A nanobody against filamin-A, mutation by mutation

Our target is filamin-A, an actin-crosslinking protein, from springtails of the group Entomobryomorpha. We may be looking at just one domain of it.

Here is the target: MIFATGRALREGTARGQNNFKLFVENPADELDVCLHLDVGIEGPGKSQLTTQNFGNGTISVNYRVAKEGPYIINVTYQGKHVAGSPFHIKVR

And here is the starting nanobody: QVQLVESGGGLVQPGGSLRLSCAASGFTISSSIMGWYRQAPGKQRELVARFSSGGSAYYADSVKGRFTISGDNAKNTVYLQMNSLKPEDTAVYYCNALVARRGSRITFYAYWGQGTQVTVSS

Computed backbone of the complex, before any changes:
């Protein structure tokens, strides 16, 4: 089981650091969960996602986008959206 | 390109110690989830320990207090210190890396070492 949280899943800053977190409820499952995990970002500008992993079931996801406007972050597990996904983000 | 090379396995008596090493190339361990898994004959592969340089380590209950996972970012190497070894620890130990691909999408790829045999026997 995996879920996403953070202010960056609702709003972000163009050309800034925008961070949200993914949590794997049982850290023992993290390998299997991540192998079926897909995180994407779509919107009017060029987008870059990076991750920073903490090894305790927590994954920090950062996005940088070049343009203001509406973006969508899709977080799917085994091809299905996690709770709250697709996330509609207003970038200023 | 990505390689994980384990070393340090061997034969040891109960109560003994071994230190496993996993040298990584083709990616940086500081940006990945690193782990040790083991597989005994006739059993499924199981997680032993997991580590990320920015976080705390996770241990299976069966090894907690006896095993320590650690990393050296400068050498791009992960270690497993195994103390107070028991016959039940006998298995092939595998280093694992969970590496994220950059871009407008993130997907994870698992990479595995070849394994190193640990045998605890009197």
């Amino acid at each position: 089981m995996i879920f996403a949280t953070g202010r960056a899943l609702r709003e972000g800053t163009a050309r800034g650091q925008n961070n949200f977190k993914l949590f794997v409820e049982n850290p023992a499952d993290e390998l299997d969960v991540c192998l079926h995990l897909d995180v994407g970002i779509e919107g009017p500008g060029k987008s870059q996602l990076t991750t920073q992993n903490f090894g305790n079931g927590t994954i920090s996801v950062n996005y940088r986008v070049a343009k203001e406007g509406p973006y969508i972050i899709n977080v799917t597990y085994q091809g299905k959206h996690v709770a709250g996904s697709p996330f509609h983000i207003k970038v200023r | 390109q990505v390689q994980l090379v384990e070393s340090g396995g061997g034969l040891v008596q109960p109560g003994g110690s071994l230190r496993l090493s996993c040298a990584a190339s083709g990616f940086t361990i500081s940006s990945s989830i690193m782990g040790w898994y083991r597989q005994a004959p006739g059993k499924q592969r199981e997680l032993v320990a997991r580590f990320s340089s920015g976080g705390s380590a996770y241990y299976a209950d069966s090894v907690k207090g006896r095993f320590t996972i650690s990393g050296d970012n400068a050498k791009n190497t992960v270690y497993l210190q195994m103390n107070s070894l028991k016959p039940e620890d006998t298995a092939v130990y595998y280093c694992n890396a969970l590496v994220a691909r950059r871009g407008s999408r993130i997907t994870f790829y698992a990479y595995w070492g070849q394994g190193t045999q640990v045998t605890v026997s009197s």

Residues are numbered sequentially along each chain, not by an antibody scheme. All structures and binding effects are computed predictions, so experiments might show something different.

The site has a helical stretch around the target's P27 to L35, strands carrying L37 to I41 and S47 to N53, and a loop from F54 to G57. The nanobody's CDR3 runs along the strands, while its CDR2 and framework meet the helical stretch. Every mutation is in the binder and is made on the running best.

1. With I33Q and R50Y in place, predicted binding rises. In CDR2, R50 forms a salt bridge with the target's E30 and a hydrogen bond to its P27 backbone. Tyrosine hydrogen-bonds to both and adds the target's G57 backbone, so the charge seems dispensable. In CDR1, isoleucine lies against the target's E30 and N53, whereas glutamine only grazes E30. We carry both forward, unable to divide the credit.

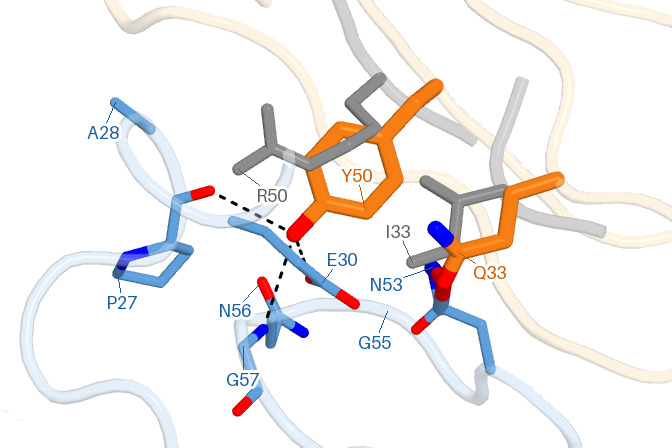
R50Y and I33Q near the target's P27, E30, N53 and G57, with old side chains in gray, new ones in orange and target residues in blue. Throughout, dashed lines are the polar contacts of just the one model drawn; the discussion ignores those that don't recur across predictions.

2. Introducing A100I and I106G into CDR3 sharply lowers predicted affinity, leaving no reliable model of the complex. A100 only brushes the target's T51, but I106 rests against L49, T50 and T51 and makes a backbone hydrogen bond with V39. Glycine may strip that cover and loosen the loop, though I100 could also be responsible.

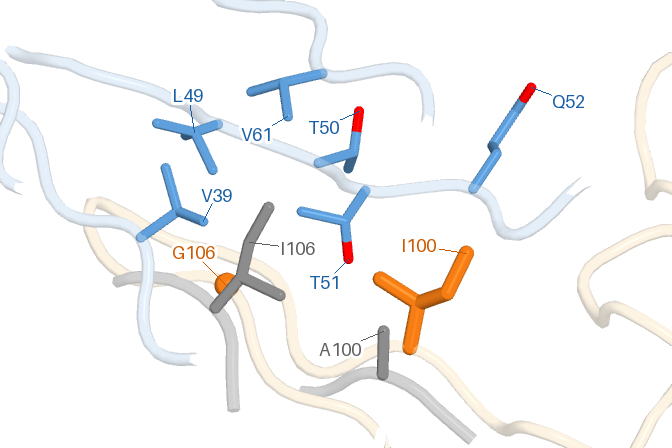
I106G and A100I beside the target's V39, L49, T50 and T51.

3. In predicted binding, F108Q with Y109I is a long step backward, and the binder's placement becomes uncertain. These CDR3 rings face the target's helical stretch, F108 leaning on C34 and Y109 just reaching L35. A polar glutamine plausibly suits that greasy surface poorly, but neither mutation is tested alone.

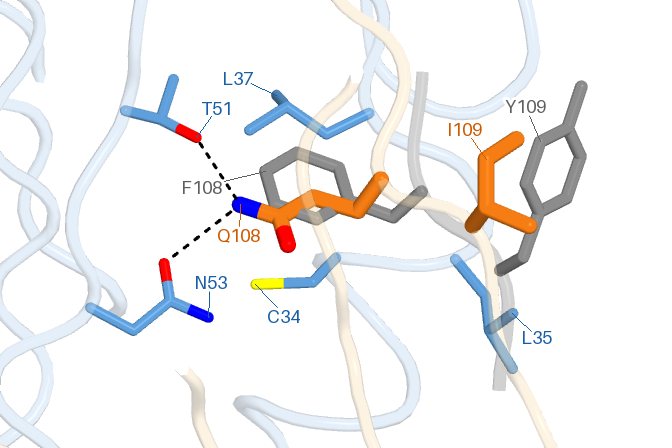
F108Q and Y109I near the target's C34, L35 and L37.

4. With N96S in place, predicted binding stays about level. This CDR3 asparagine sits against the target's L31, which the shorter serine hardly reaches. That contact apparently contributes little, and the running best keeps N96.

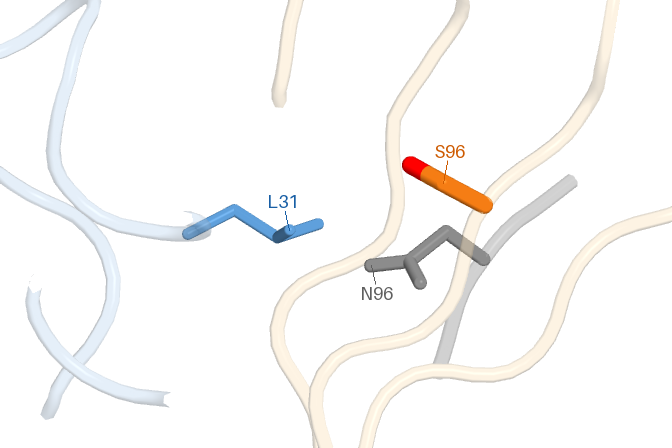
N96S next to the target's L31.

5. Introducing S56L and F108L greatly lowers predicted affinity, and no dependable arrangement emerges. S56, in CDR2, has no lasting contact to lose, while F108 touches the target's C34. Leucine is still hydrophobic, so the ring's size or shape may matter, unless L56 is the problem.

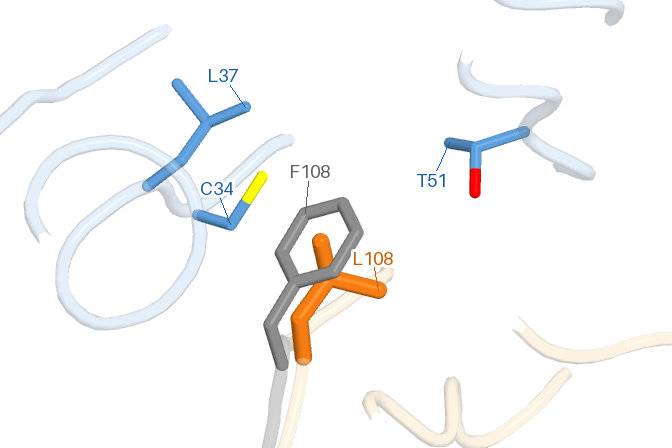
F108L with the target's C34, L37 and T51.

6. In modelled binding, Y50G falls far behind the running best. Glycine gives up tyrosine's hydrogen bonds to the target's P27, E30 and G57. The binder's L47 also loses the target's A28, and its Y58 loses P27. Small gains in CDR3 do not compensate, suggesting that tyrosine anchors this end of the interface.

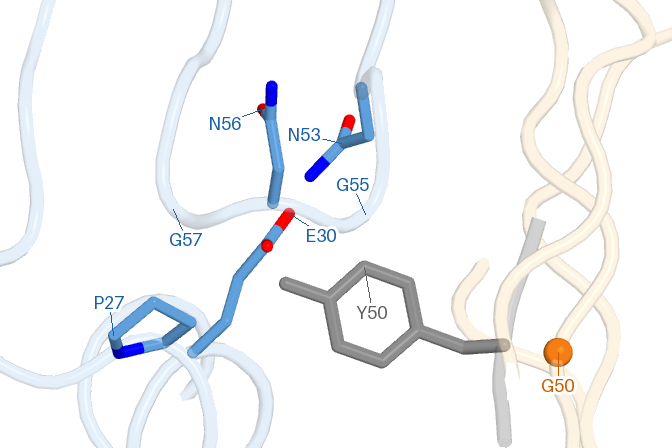
Y50G facing the target's P27, E30 and G57.

7. With G55H and L98D in place, predicted binding falls steeply, and the complex cannot be modelled with confidence. The binder's G55, in CDR2, makes no persistent contact, but L98, in CDR3, nestles against the target's L31 and C34. Burying a charge there is probably costly, although the histidine may contribute.

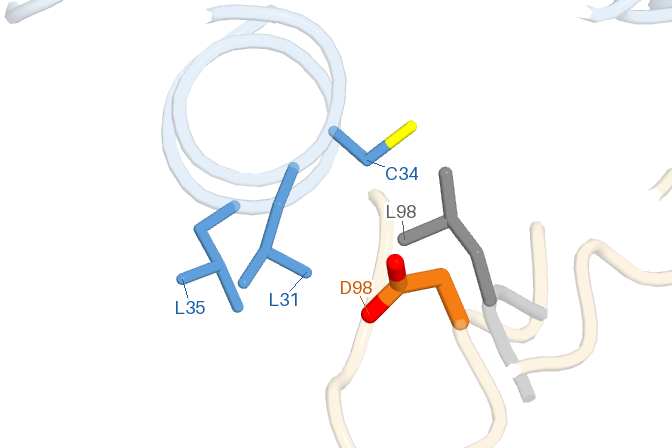
L98D beside the target's L31, C34 and L35.

8. Introducing L98W alone lowers predicted affinity drastically, again without a trustworthy placement. Tryptophan is hydrophobic but much bulkier than the leucine that fits against the target's L31 and C34. Taken with aspartate, this suggests a spot that needs a nonpolar side chain of moderate size.

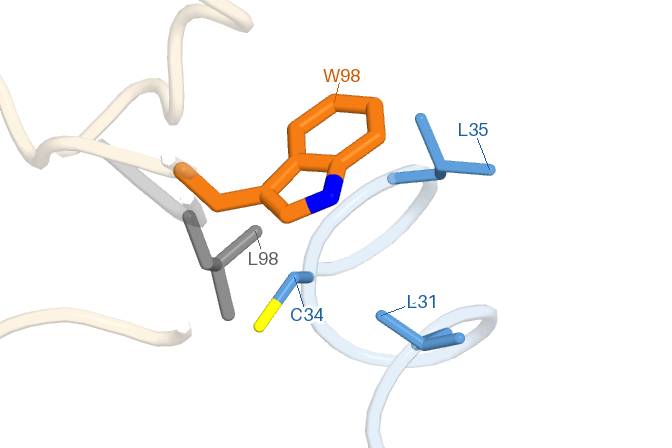
L98W among the target's L31, C34 and L35.

9. In predicted binding, Y50R with S104G is a step backward. The restored arginine merely touches the target's G55, recovering neither its original salt bridge nor tyrosine's hydrogen bonds. In CDR3, glycine keeps serine's backbone bond to the target's I41. The visible loss is at 50, but added loop flexibility could matter too.

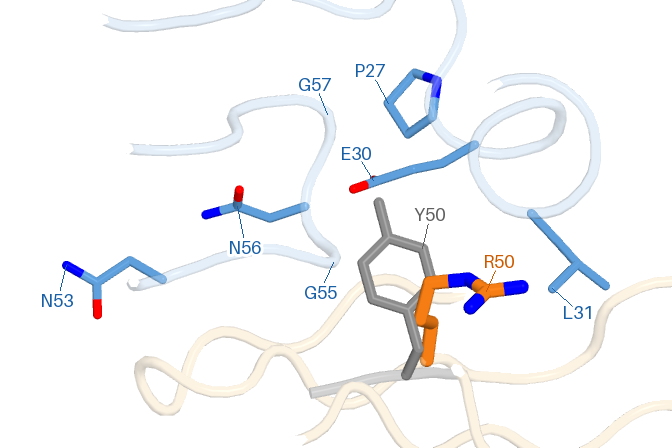
Y50R near the target's P27, E30 and G55.

10. With G54F in place, predicted binding rises. This CDR2 glycine has no regular partner, whereas phenylalanine reaches the target's N53, and the binder's A100 now settles against the target's T51. The ring probably helps by covering previously unused surface. This design becomes the running best.

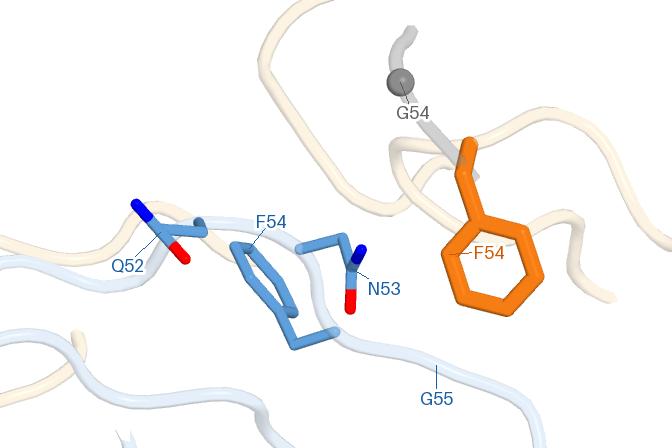
G54F beside the target's Q52, N53 and F54.

11. Introducing Q33S and Y58L lowers predicted affinity substantially. Serine trades glutamine's current contact with the target's F54 for a hydrogen bond to E30. In CDR2, Y58 spans the target's P27 and A28, but leucine reaches only P27. The binder's Y50 also loses its bonds to the target's P27 and N56 backbone. Despite new contacts elsewhere, the pair seems to unsettle the tyrosine anchor.

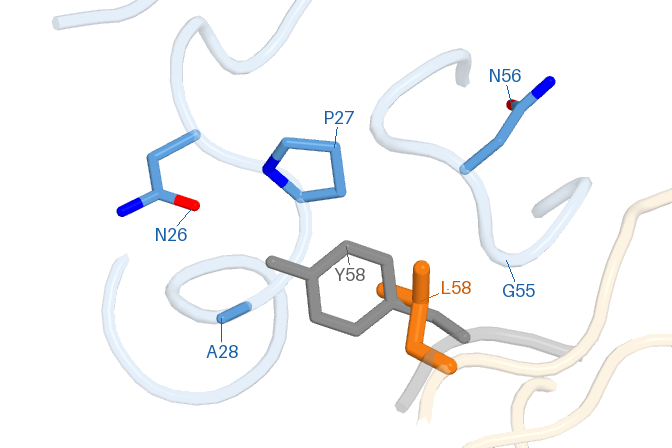
Y58L by the target's P27 and A28.

12. In computed binding, Y50W with F108S is a major step backward, yielding no convincing complex. Tryptophan lacks the hydroxyl available for bonding around the target's P27, E30 and N56. Serine removes a ring that here touches the target's C34, L37, F54 and I59. Either loss could be enough.

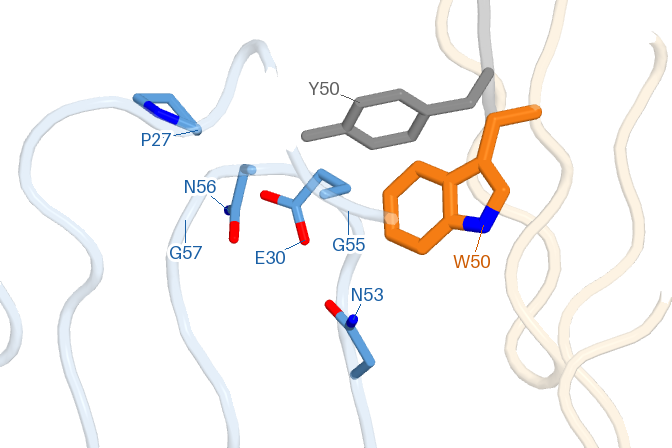
Y50W near the target's P27, E30 and N56.

13. With Q33L in place, predicted binding falls. Leucine leaves the target's F54 for E30 and N53, much like the original isoleucine. The binder's Y50 loses the target's N56, and its F54 shifts from the target's N53 to Q52, while its S52 gains contacts. Glutamine may better suit these polar surroundings, though the mixed changes leave the cause unclear.

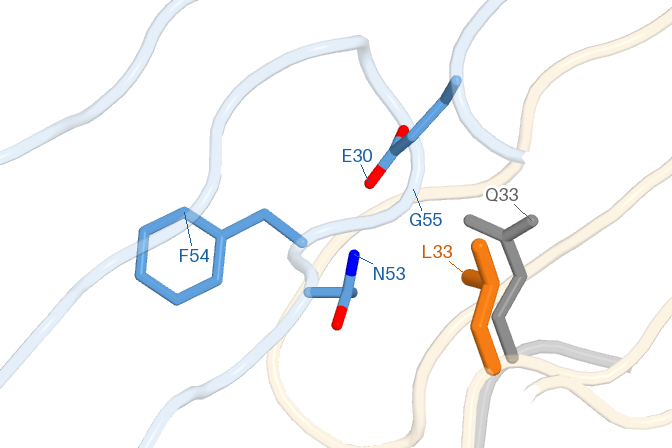
Q33L among the target's E30, N53 and F54.

14. Introducing R102E and I106V into CDR3 raises predicted affinity. Glutamate keeps arginine's contact with the target's T50 and adds hydrogen bonds to the backbone and side chain of T51. The smaller valine releases the target's T50 and V61 but retains L49, T51 and the V39 backbone bond. The new hydrogen bonds are a plausible explanation, though neither mutation is isolated. Both are carried forward.

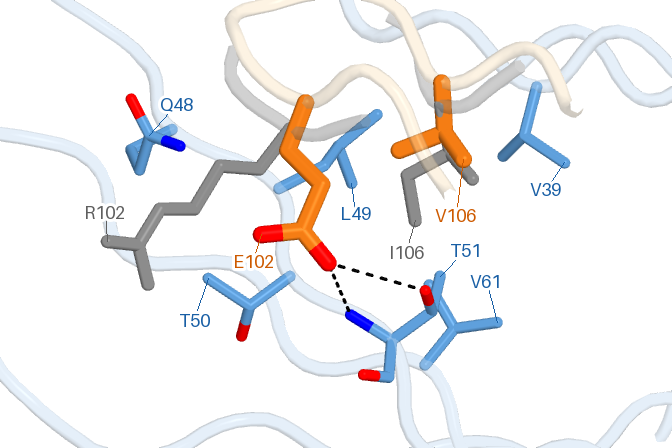
I106V and R102E along the target's V39, L49, T50 and T51.

15. In predicted binding, S104A is a step backward. Alanine preserves the backbone bond to the target's I41, so local contacts do not explain the drop. Farther away, the binder's Q33 loses the target's N53, and its S52 and S56 lose contacts with the target's F54. Serine's hydroxyl may help set the loop's shape.

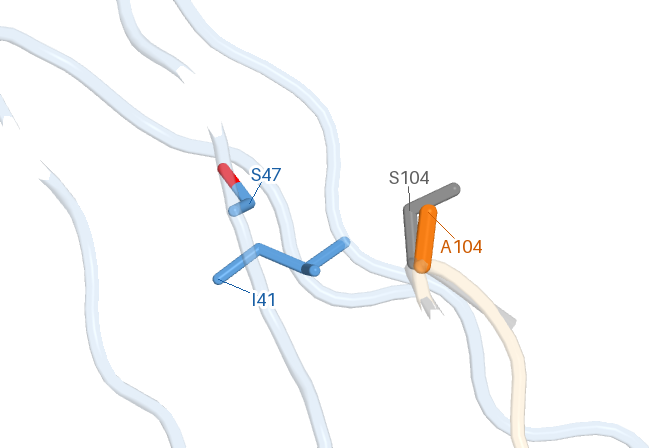
S104A beside the target's I41 and S47.

16. With Y58Q and V106L in place, predicted binding falls sharply. Leucine keeps valine's contacts and adds nonpolar ones with the target's V39 and V61. Glutamine, however, abandons the target's P27 and A28 and only skims N56, while the binder's L47 and Y50 lose their close fit to A28 and P27. Losing the ring at 58 looks the likelier cause, but the pairing prevents certainty.

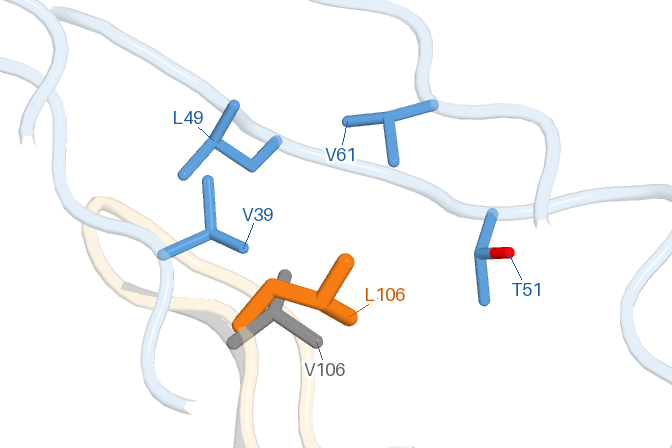
V106L against the target's V39, L49, T51 and V61.

The overall best is design 14, carrying I33Q, R50Y, G54F, R102E and I106V. It is predicted to bind far better than the starting nanobody, with a confidently modelled interface.

Here is its sequence: QVQLVESGGGLVQPGGSLRLSCAASGFTISSSQMGWYRQAPGKQRELVAYFSSFGSAYYADSVKGRFTISGDNAKNTVYLQMNSLKPEDTAVYYCNALVAREGSRVTFYAYWGQGTQVTVSS

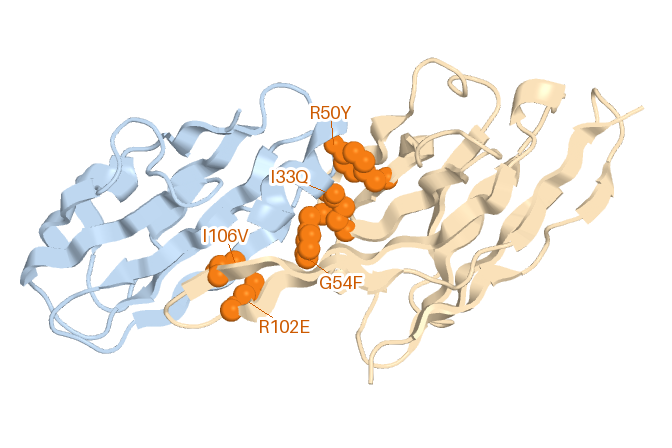
The final complex, with the target in pale blue, the binder in pale orange and side chains that differ from the start as orange spheres.

So what does this target want? Around its P27, A28 and E30, the predictions favor a hydrogen-bonding tyrosine at binder position 50, a second tyrosine at 58 and glutamine nearby at 33. They favor phenylalanine at 54, by the target's Q52 to F54, and leucine at 98 and phenylalanine at 108 over its nonpolar L31, C34 and L37. Along the strands, the favored CDR3 keeps backbone bonds to the target's V39, I41 and L49 and a salt bridge from R105 to the target's D38. It has serine at 104, glutamate at 102 to bond with the target's T51, and a compact hydrophobic residue at 106.

The clearest things to avoid, according to the predictions, are glycine at 50, tryptophan at 98, leucine at 33 and alanine at 104. Paired mutations also caution, less directly, against a charge at 98, glycine at 106, and removing the rings at 58 or 108.